# A nanobody against a DUF6966 protein, mutation by mutation

An aspartate on one helix of the target holds its carboxylate against the backbone of a nanobody's CDR3 loop. It belongs to a mostly helical site on a DUF6966 domain-containing protein from Alteromonadales. All structures and binding changes here are a computational model's predictions, not observations.

Target sequence: MKHDYGEYQAKLERMIDLLYSHNELHWANYFKKSAEFLSKGQPQKSIYHSLGAYGGMSSINDCLAFTGASEQDLKLGFQLRHELWLICKSKQSMLKRILEF

Starting nanobody, numbered sequentially along the chain: QVQLQESGGGLVQAGGSLRLSCAASGSTSRISAMGWYRQAPGKEREFVAGIRLVGSTDYADSVKGRFTISRDNAKNTVYLQMNSLKPEDTAVYYCAVDLFRGRGLPDPTTGDADYWGQGTQVTVSS

The two are predicted to dock like this:
């Protein structure tokens, strides 16, 4: 209750960290925008932006390879990709997004 | 490579206020957090305040309610507003930056950071 978005924030930060460490610059920069929405007190805009990564043919599901990553980092990266989607879906709310103005 | 430029230190009477600034330049795209540490003569450097890219903040207990950290992401600049200053706040204040490096998120209370400024003196007189 104190931190409705704490788990989302933590997974977002871990995702950005891992993406930069493996030179996945497109997706790292994409999710930095989600972090900036959070810093502005706009968690629903952040969540909707993050969910945008998962839609369409060129989504993070299609394009993220973690080329050259260790076995541990590959496993972590794909786990974080899935978990970030799950927490975004569980926390999205069109009504709350409208009220963020 | 990140370069840090602090400003805003000086001499102030107890009960007064100062605002420190720290501008980051160079390879700033990977900055995950910015913050402030301080070191008084003969003491270990201690964490004062930090702010992460997502906007969350942490403060040492000794400064909570008196100090406020904020960040201007467009300028890669962090600010420390220090109110109700006490002689115990006298120290060299260091700007510090952590990066996204794939090692997990740093614990700001450990006293370790990826880049450090040269420091700015804050002196609070009685």
């Amino acid at each position: 209750m104190k931190h409705d978005y704490g788990e989302y924030q933590a997974k977002l930060e871990r995702m950005i960290d891992l993406l930069y460490s493996h030179n996945e610059l497109h997706w790292a920069n994409y999710f930095k925008k989600s972090a900036e929405f959070l810093s502005k007190g706009q968690p629903q805009k952040s969540i909707y932006h993050s969910l945008g990564a998962y839609g369409g043919m060129s989504s993070i599901n299609d394009c993220l390879a973690f080329t050259g990553a260790s076995e541990q980092d590959l496993k972590l990266g794909f786990q974080l990709r899935h978990e970030l989607w799950l927490i975004c879906k569980s926390k999205q709310s069109m009504l709350k997004r409208i009220l963020e103005f | 490579q990140v370069q840090l430029q602090e400003s805003g230190g000086g001499l102030v009477q107890a009960g007064g206020s100062l605002r420190l600034s720290c501008a980051a330049s160079g390879s700033t795209s990977r900055i995950s957090a910015m913050g402030w540490y301080r070191q008084a003569p003969g003491k270990e450097r201690e964490f004062v305040a930090g702010i992460r890219l997502v906007g969350s903040t942490d403060y040492a207990d000794s400064v909570k309610g008196r100090f406020t950290i904020s960040r201007d992401n467009a300028k890669n600049t962090v600010y420390l507003q220090m109110n109700s200053l006490k002689p115990e706040d006298t120290a060299v204040y260091y700007c510090a930056v952590d990066l996204f490096r794939g090692r997990g998120l740093p614990d700001p209370t450990t006293g370790d950071a990826d880049y450090w400024g040269q420091g700015t003196q804050v002196t609070v007189s009685s």

The aspartate is target D17, hydrogen-bonded to the backbone of nanobody residues 101–104. CDR1 meets target Y20, while CDR2 lies against Q9, E13 and A35. Each round mutates the template, the best design so far. Mutations are always in the nanobody, and the contact partners named are the target's.

## Round 1: V54A, G102W

With V54A and G102W, the modelled interaction gets much weaker, and no reliable pose emerges. In CDR2, V54 packs against Q9, E13, A35 and L38, a space alanine would underfill. Tryptophan may also crowd the CDR3 turn around D17.

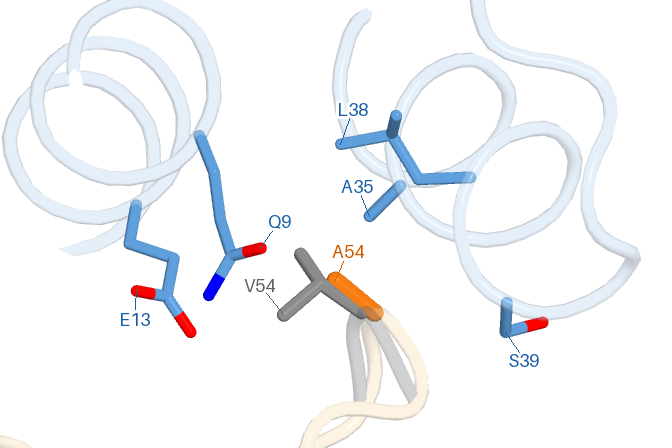
V54A laid onto the earlier pose near Q9, E13, A35 and L38, with the old side chain gray, the new one orange and target residues blue. The close-ups each come from a single predicted structure, whose polar contacts are dashed; the description keeps to bonds found in a majority of the models.

## Round 2: V54T, S56A, L105I

Together, V54T, S56A and L105I are computed to be favorable, and all enter the template. Threonine, shaped much like valine, keeps the packing and the backbone hydrogen bond to S39 while adding a hydrogen bond to E13. That plausibly outweighs the bond to Q9 lost with S56. In CDR3, I105 rests on E13 as leucine did.

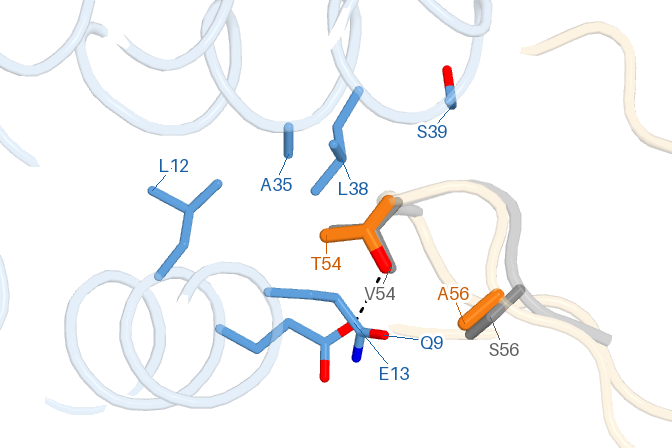
V54T and S56A beside Q9, E13, A35 and S39.

## Round 3: S29E, T54I, F100R, I105D

Combining S29E, T54I, F100R and I105D makes the modelled interaction far weaker, leaving placement uncertain. Among several suspects, R100 replaces a ring packed against I16, D17 and Y20, I54 lacks the hydroxyl for E13, and D105 would bring negative charge toward that glutamate.

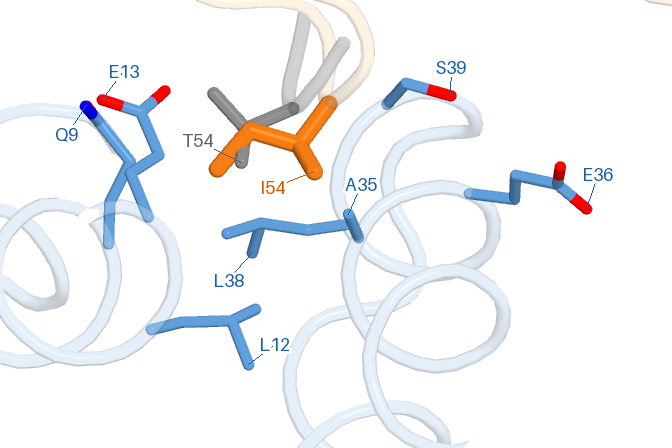
T54I laid onto the earlier pose near Q9, E13, A35 and L38.

## Round 4: G55D, F100L, R101K, G104P

The set G55D, F100L, R101K and G104P is computed to be strongly unfavorable, with no dependable pose. G104 bonds to D17 through its backbone, and proline has no amide hydrogen to donate. Losing the F100 ring, or adding charge at 55 beside S39, could also contribute.

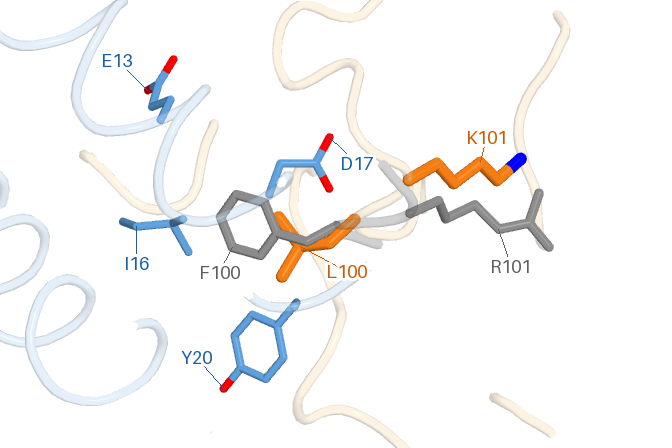
F100L and R101K with E13, I16, D17 and Y20.

## Round 5: R30T, R101K

After R30T and R101K, the modelled interaction is much weaker and the pose unresolved. In CDR1, R30 lies along Y20 and hydrogen-bonds to its backbone and to N23, a span threonine is probably too short to cover. R101K looks milder, since that residue binds through its backbone, but it is not tested alone.

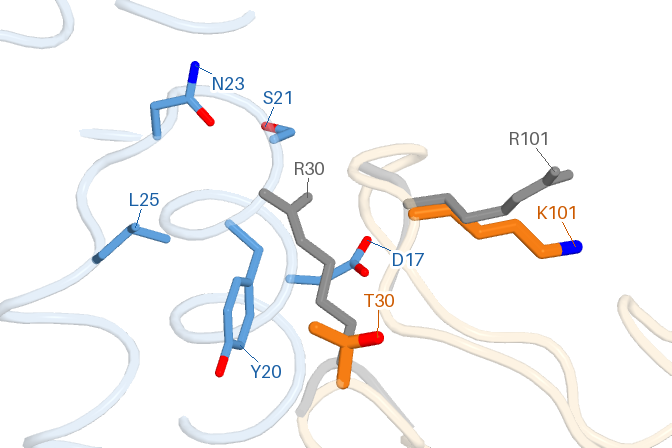
R30T and R101K with D17, Y20 and N23.

## Round 6: S29G, A56L, F100Y

S29G, A56L and F100Y leave the modelled interaction weaker. G29 keeps the backbone bonds to Y20 and K32, L56 only grazes Q9 as alanine did, and Y100 packs on the same residues as phenylalanine. These contacts do not explain the loss.

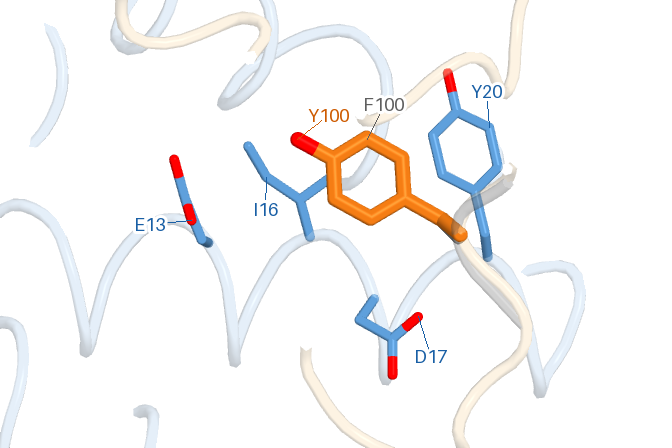
F100Y beside I16, D17 and Y20.

## Round 7: S29T, L53F, T54P, R103H

Taken together, S29T, L53F, T54P and R103H are computed to be highly unfavorable, and the model cannot settle on a pose. Proline removes the hydroxyl that bonds to E13 and may disturb the backbone pairing with S39. Phenylalanine could be too bulky where L53 meets K32 and A35.

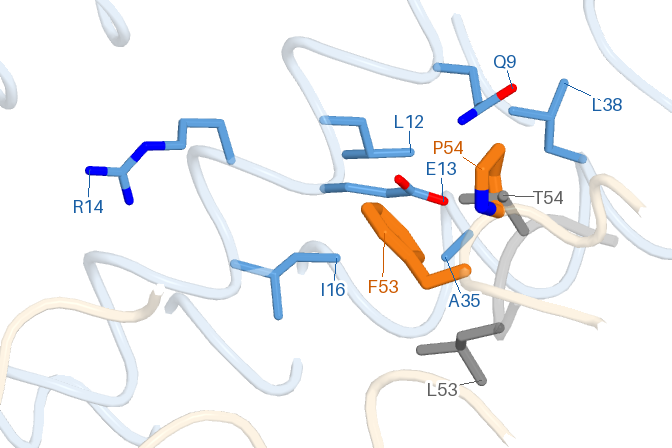
T54P and L53F laid onto the earlier pose near Q9, E13, A35 and L38.

## Round 8: S29D, S32A, L53I, I105L

With S29D, S32A, L53I and I105L, the modelled interaction gets stronger, and this becomes the template. D29 retains the backbone bonds to Y20 and K32, and its charge may suit that lysine, though no salt bridge appears. I53 keeps A35 but loses K32, L105 only brushes E13, and nanobody position 32 stays out of steady contact. The source of the gain is unclear.

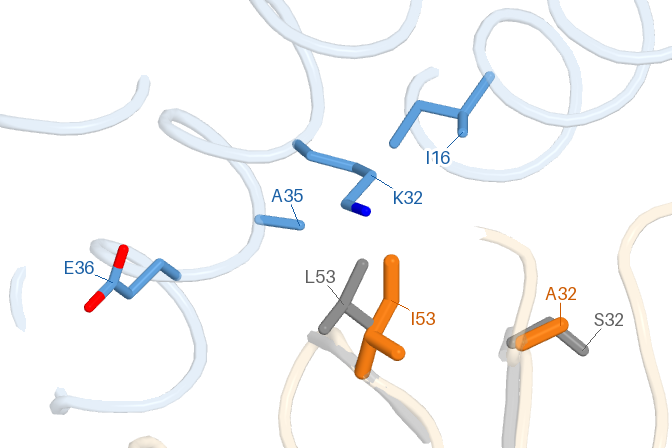
L53I and S32A with I16, K32, A35 and E36.

## Round 9: R30T, T54N

Pairing R30T with T54N is computed to be very unfavorable, with no trustworthy pose. Threonine again gives up arginine's reach toward Y20 and N23. Asparagine can hydrogen-bond, but lacks the methyl group that probably helps T54 pack.

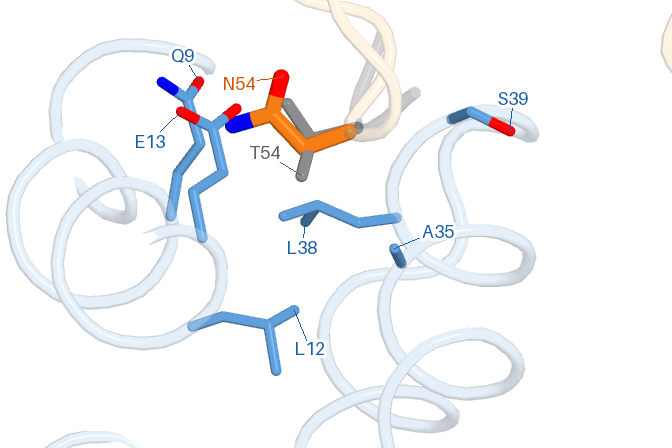
T54N laid onto the earlier pose near Q9, E13, A35 and L38.

## Round 10: G102D, L105I

Under G102D and L105I, the modelled interaction weakens sharply and placement becomes unreliable. An earlier template carried I105, so suspicion falls on D102. It adds a side chain to the turn that cradles D17, and a negative charge likely to repel it.

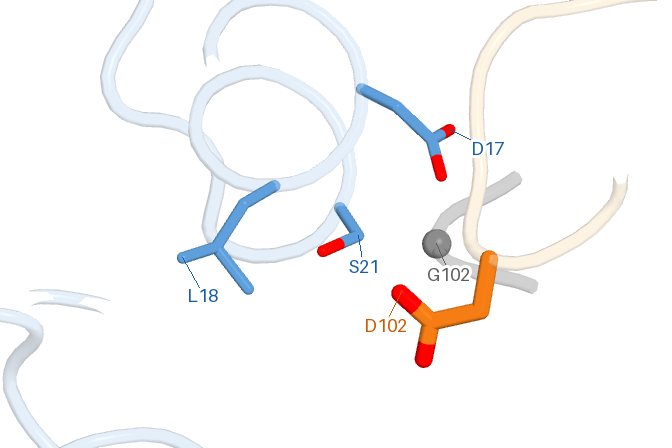
G102D near D17, L18 and S21.

## Round 11: P108I, G111L

The CDR3 mutations P108I and G111L are computed to be favorable and join the template. Neither position touches the target steadily, before or after, but T54 gains a hydrogen bond to Q9. An indirect effect through loop shape is possible.

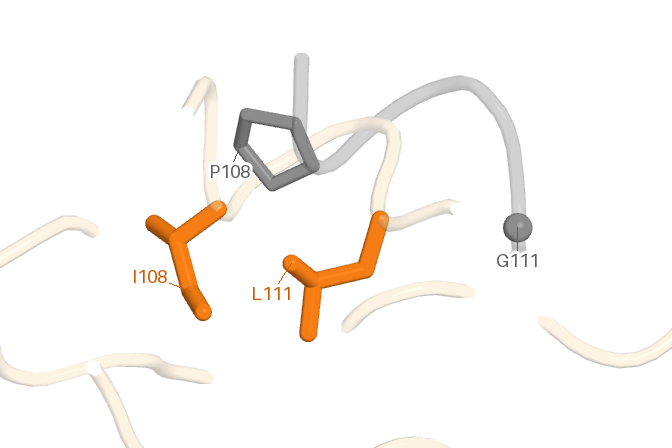
P108I and G111L, with no target residue close enough to be drawn.

## Round 12: T54L, G102H

T54L with G102H makes the modelled interaction far weaker, and no convincing pose is found. Leucine is larger than threonine and cannot replace its hydrogen bonds to Q9 and E13. Histidine, like the other replacements for G102, may not fit the turn at D17.

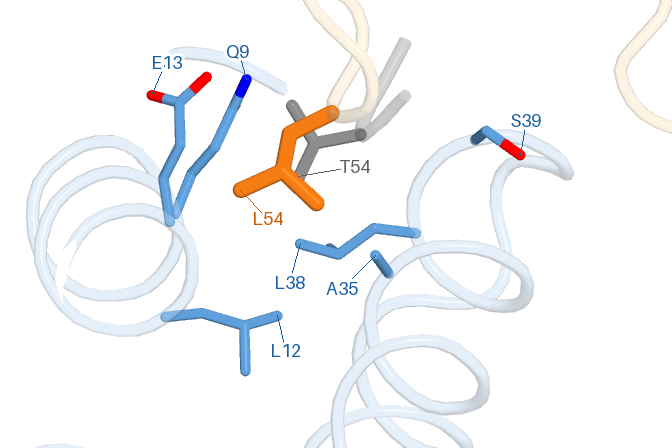
T54L beside Q9, E13, A35 and L38.

## Round 13: R30W, T54L, G102H

The trio R30W, T54L and G102H is computed to be deeply unfavorable, again without a clear pose. Tryptophan is unlikely to reproduce R30's hydrogen bonds to Y20 and N23, but the other two mutations already suffice for a large predicted loss.

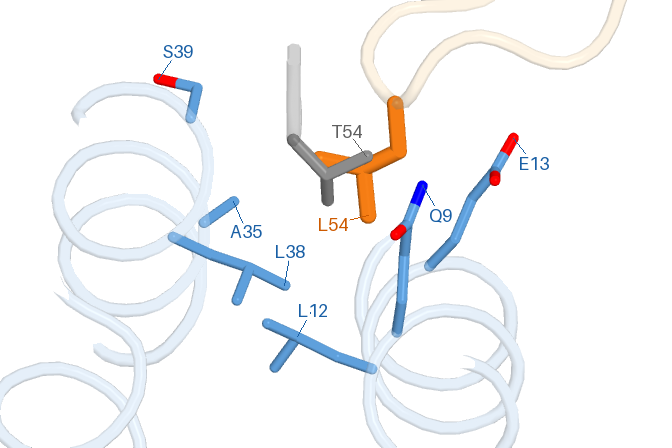
T54L with Q9, E13, L38 and S39.

## Round 14: D98F, P106A

With D98F and P106A, the modelled interaction grows stronger, and both are carried forward. These CDR3 positions make no lasting target contact in either form, so direct contacts offer no explanation. They may change how the loop is supported.

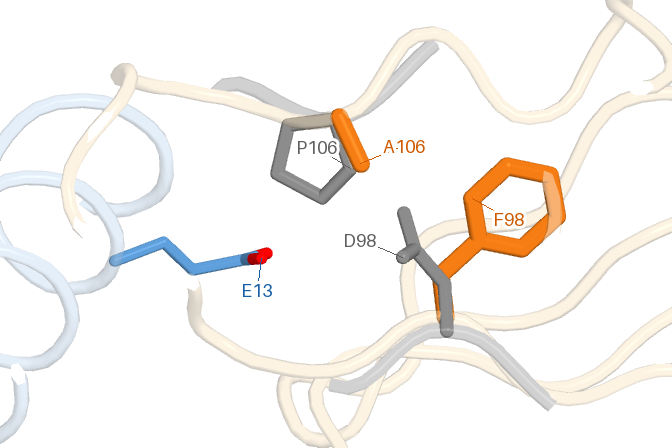
P106A and D98F with E13.

## Round 15: T57A, R103G, A106P, T109R

T57A, R103G, A106P and T109R leave the modelled interaction essentially unchanged, so the template stays. G103 loses the backbone bond to D17, and L105 loses packing against A10, while the other mutated positions stay out of steady contact. Either these losses cost little or something offsets them.

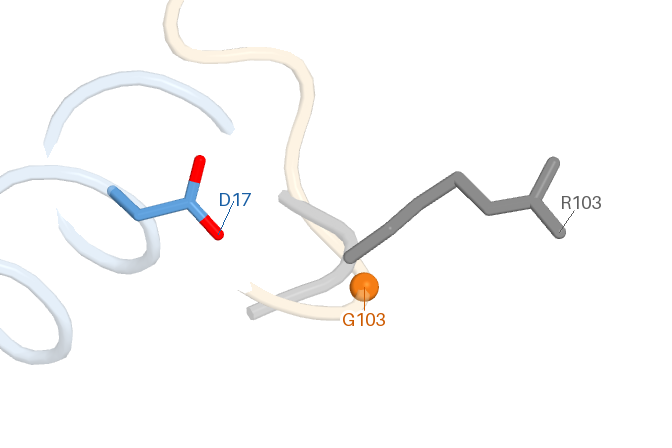
R103G beside D17.

## Round 16: T54V, R103S

The pair T54V and R103S is computed to be unfavorable. S103 preserves the backbone bond to D17. V54 keeps the packing and the S39 bond but cannot hydrogen-bond to Q9 and E13, which makes the missing hydroxyl the likelier cause.

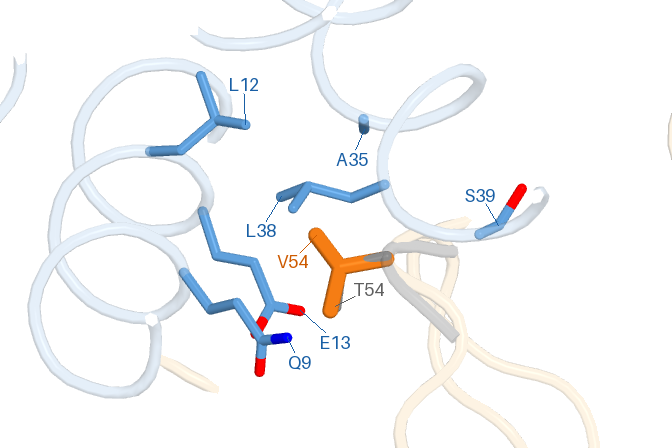
T54V beside Q9, E13, A35 and L38.

## The resulting design

The best design is the template from round 14, with a confidently modelled interface and a far stronger predicted interaction than the start. It carries S29D, S32A, L53I, V54T, S56A, D98F, P106A, P108I and G111L. In its model, I53 packs on both K32 and A35, and framework residue N73 hydrogen-bonds to S39.

Final sequence: QVQLQESGGGLVQAGGSLRLSCAASGSTDRIAAMGWYRQAPGKEREFVAGIRITGATDYADSVKGRFTISRDNAKNTVYLQMNSLKPEDTAVYYCAVFLFRGRGLADITTLDADYWGQGTQVTVSS

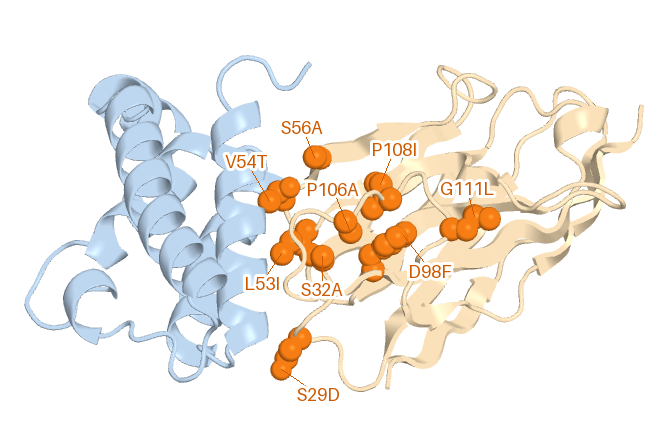
The whole final complex, with the target pale blue, the nanobody pale orange and side chains that differ from the start as orange spheres.

## What this target wants

The predictions favor a CDR3 backbone curled around target D17, with glycine at nanobody positions 102 and 104. Beside it, F100 supplies an aromatic ring for I16 and Y20, and L105 an aliphatic chain along A10, E13 and R14. In CDR1, R30 provides a long hydrogen-bond donor for Y20 and N23, while position 29 binds through its backbone and accepts aspartate.

In CDR2, the models keep R52's salt bridge with E13 and an aliphatic residue at 53 against A35. They prefer threonine at 54, compact enough to pack against A35 and L38 yet able to hydrogen-bond with Q9 and E13.

Every mutation was tested in company, so individual preferences remain inferences. With that caveat, the predictions argue against replacing R30 or F100, changing the size of residue 54, putting bulk or negative charge at 102, or placing proline where the backbone bonds to the target.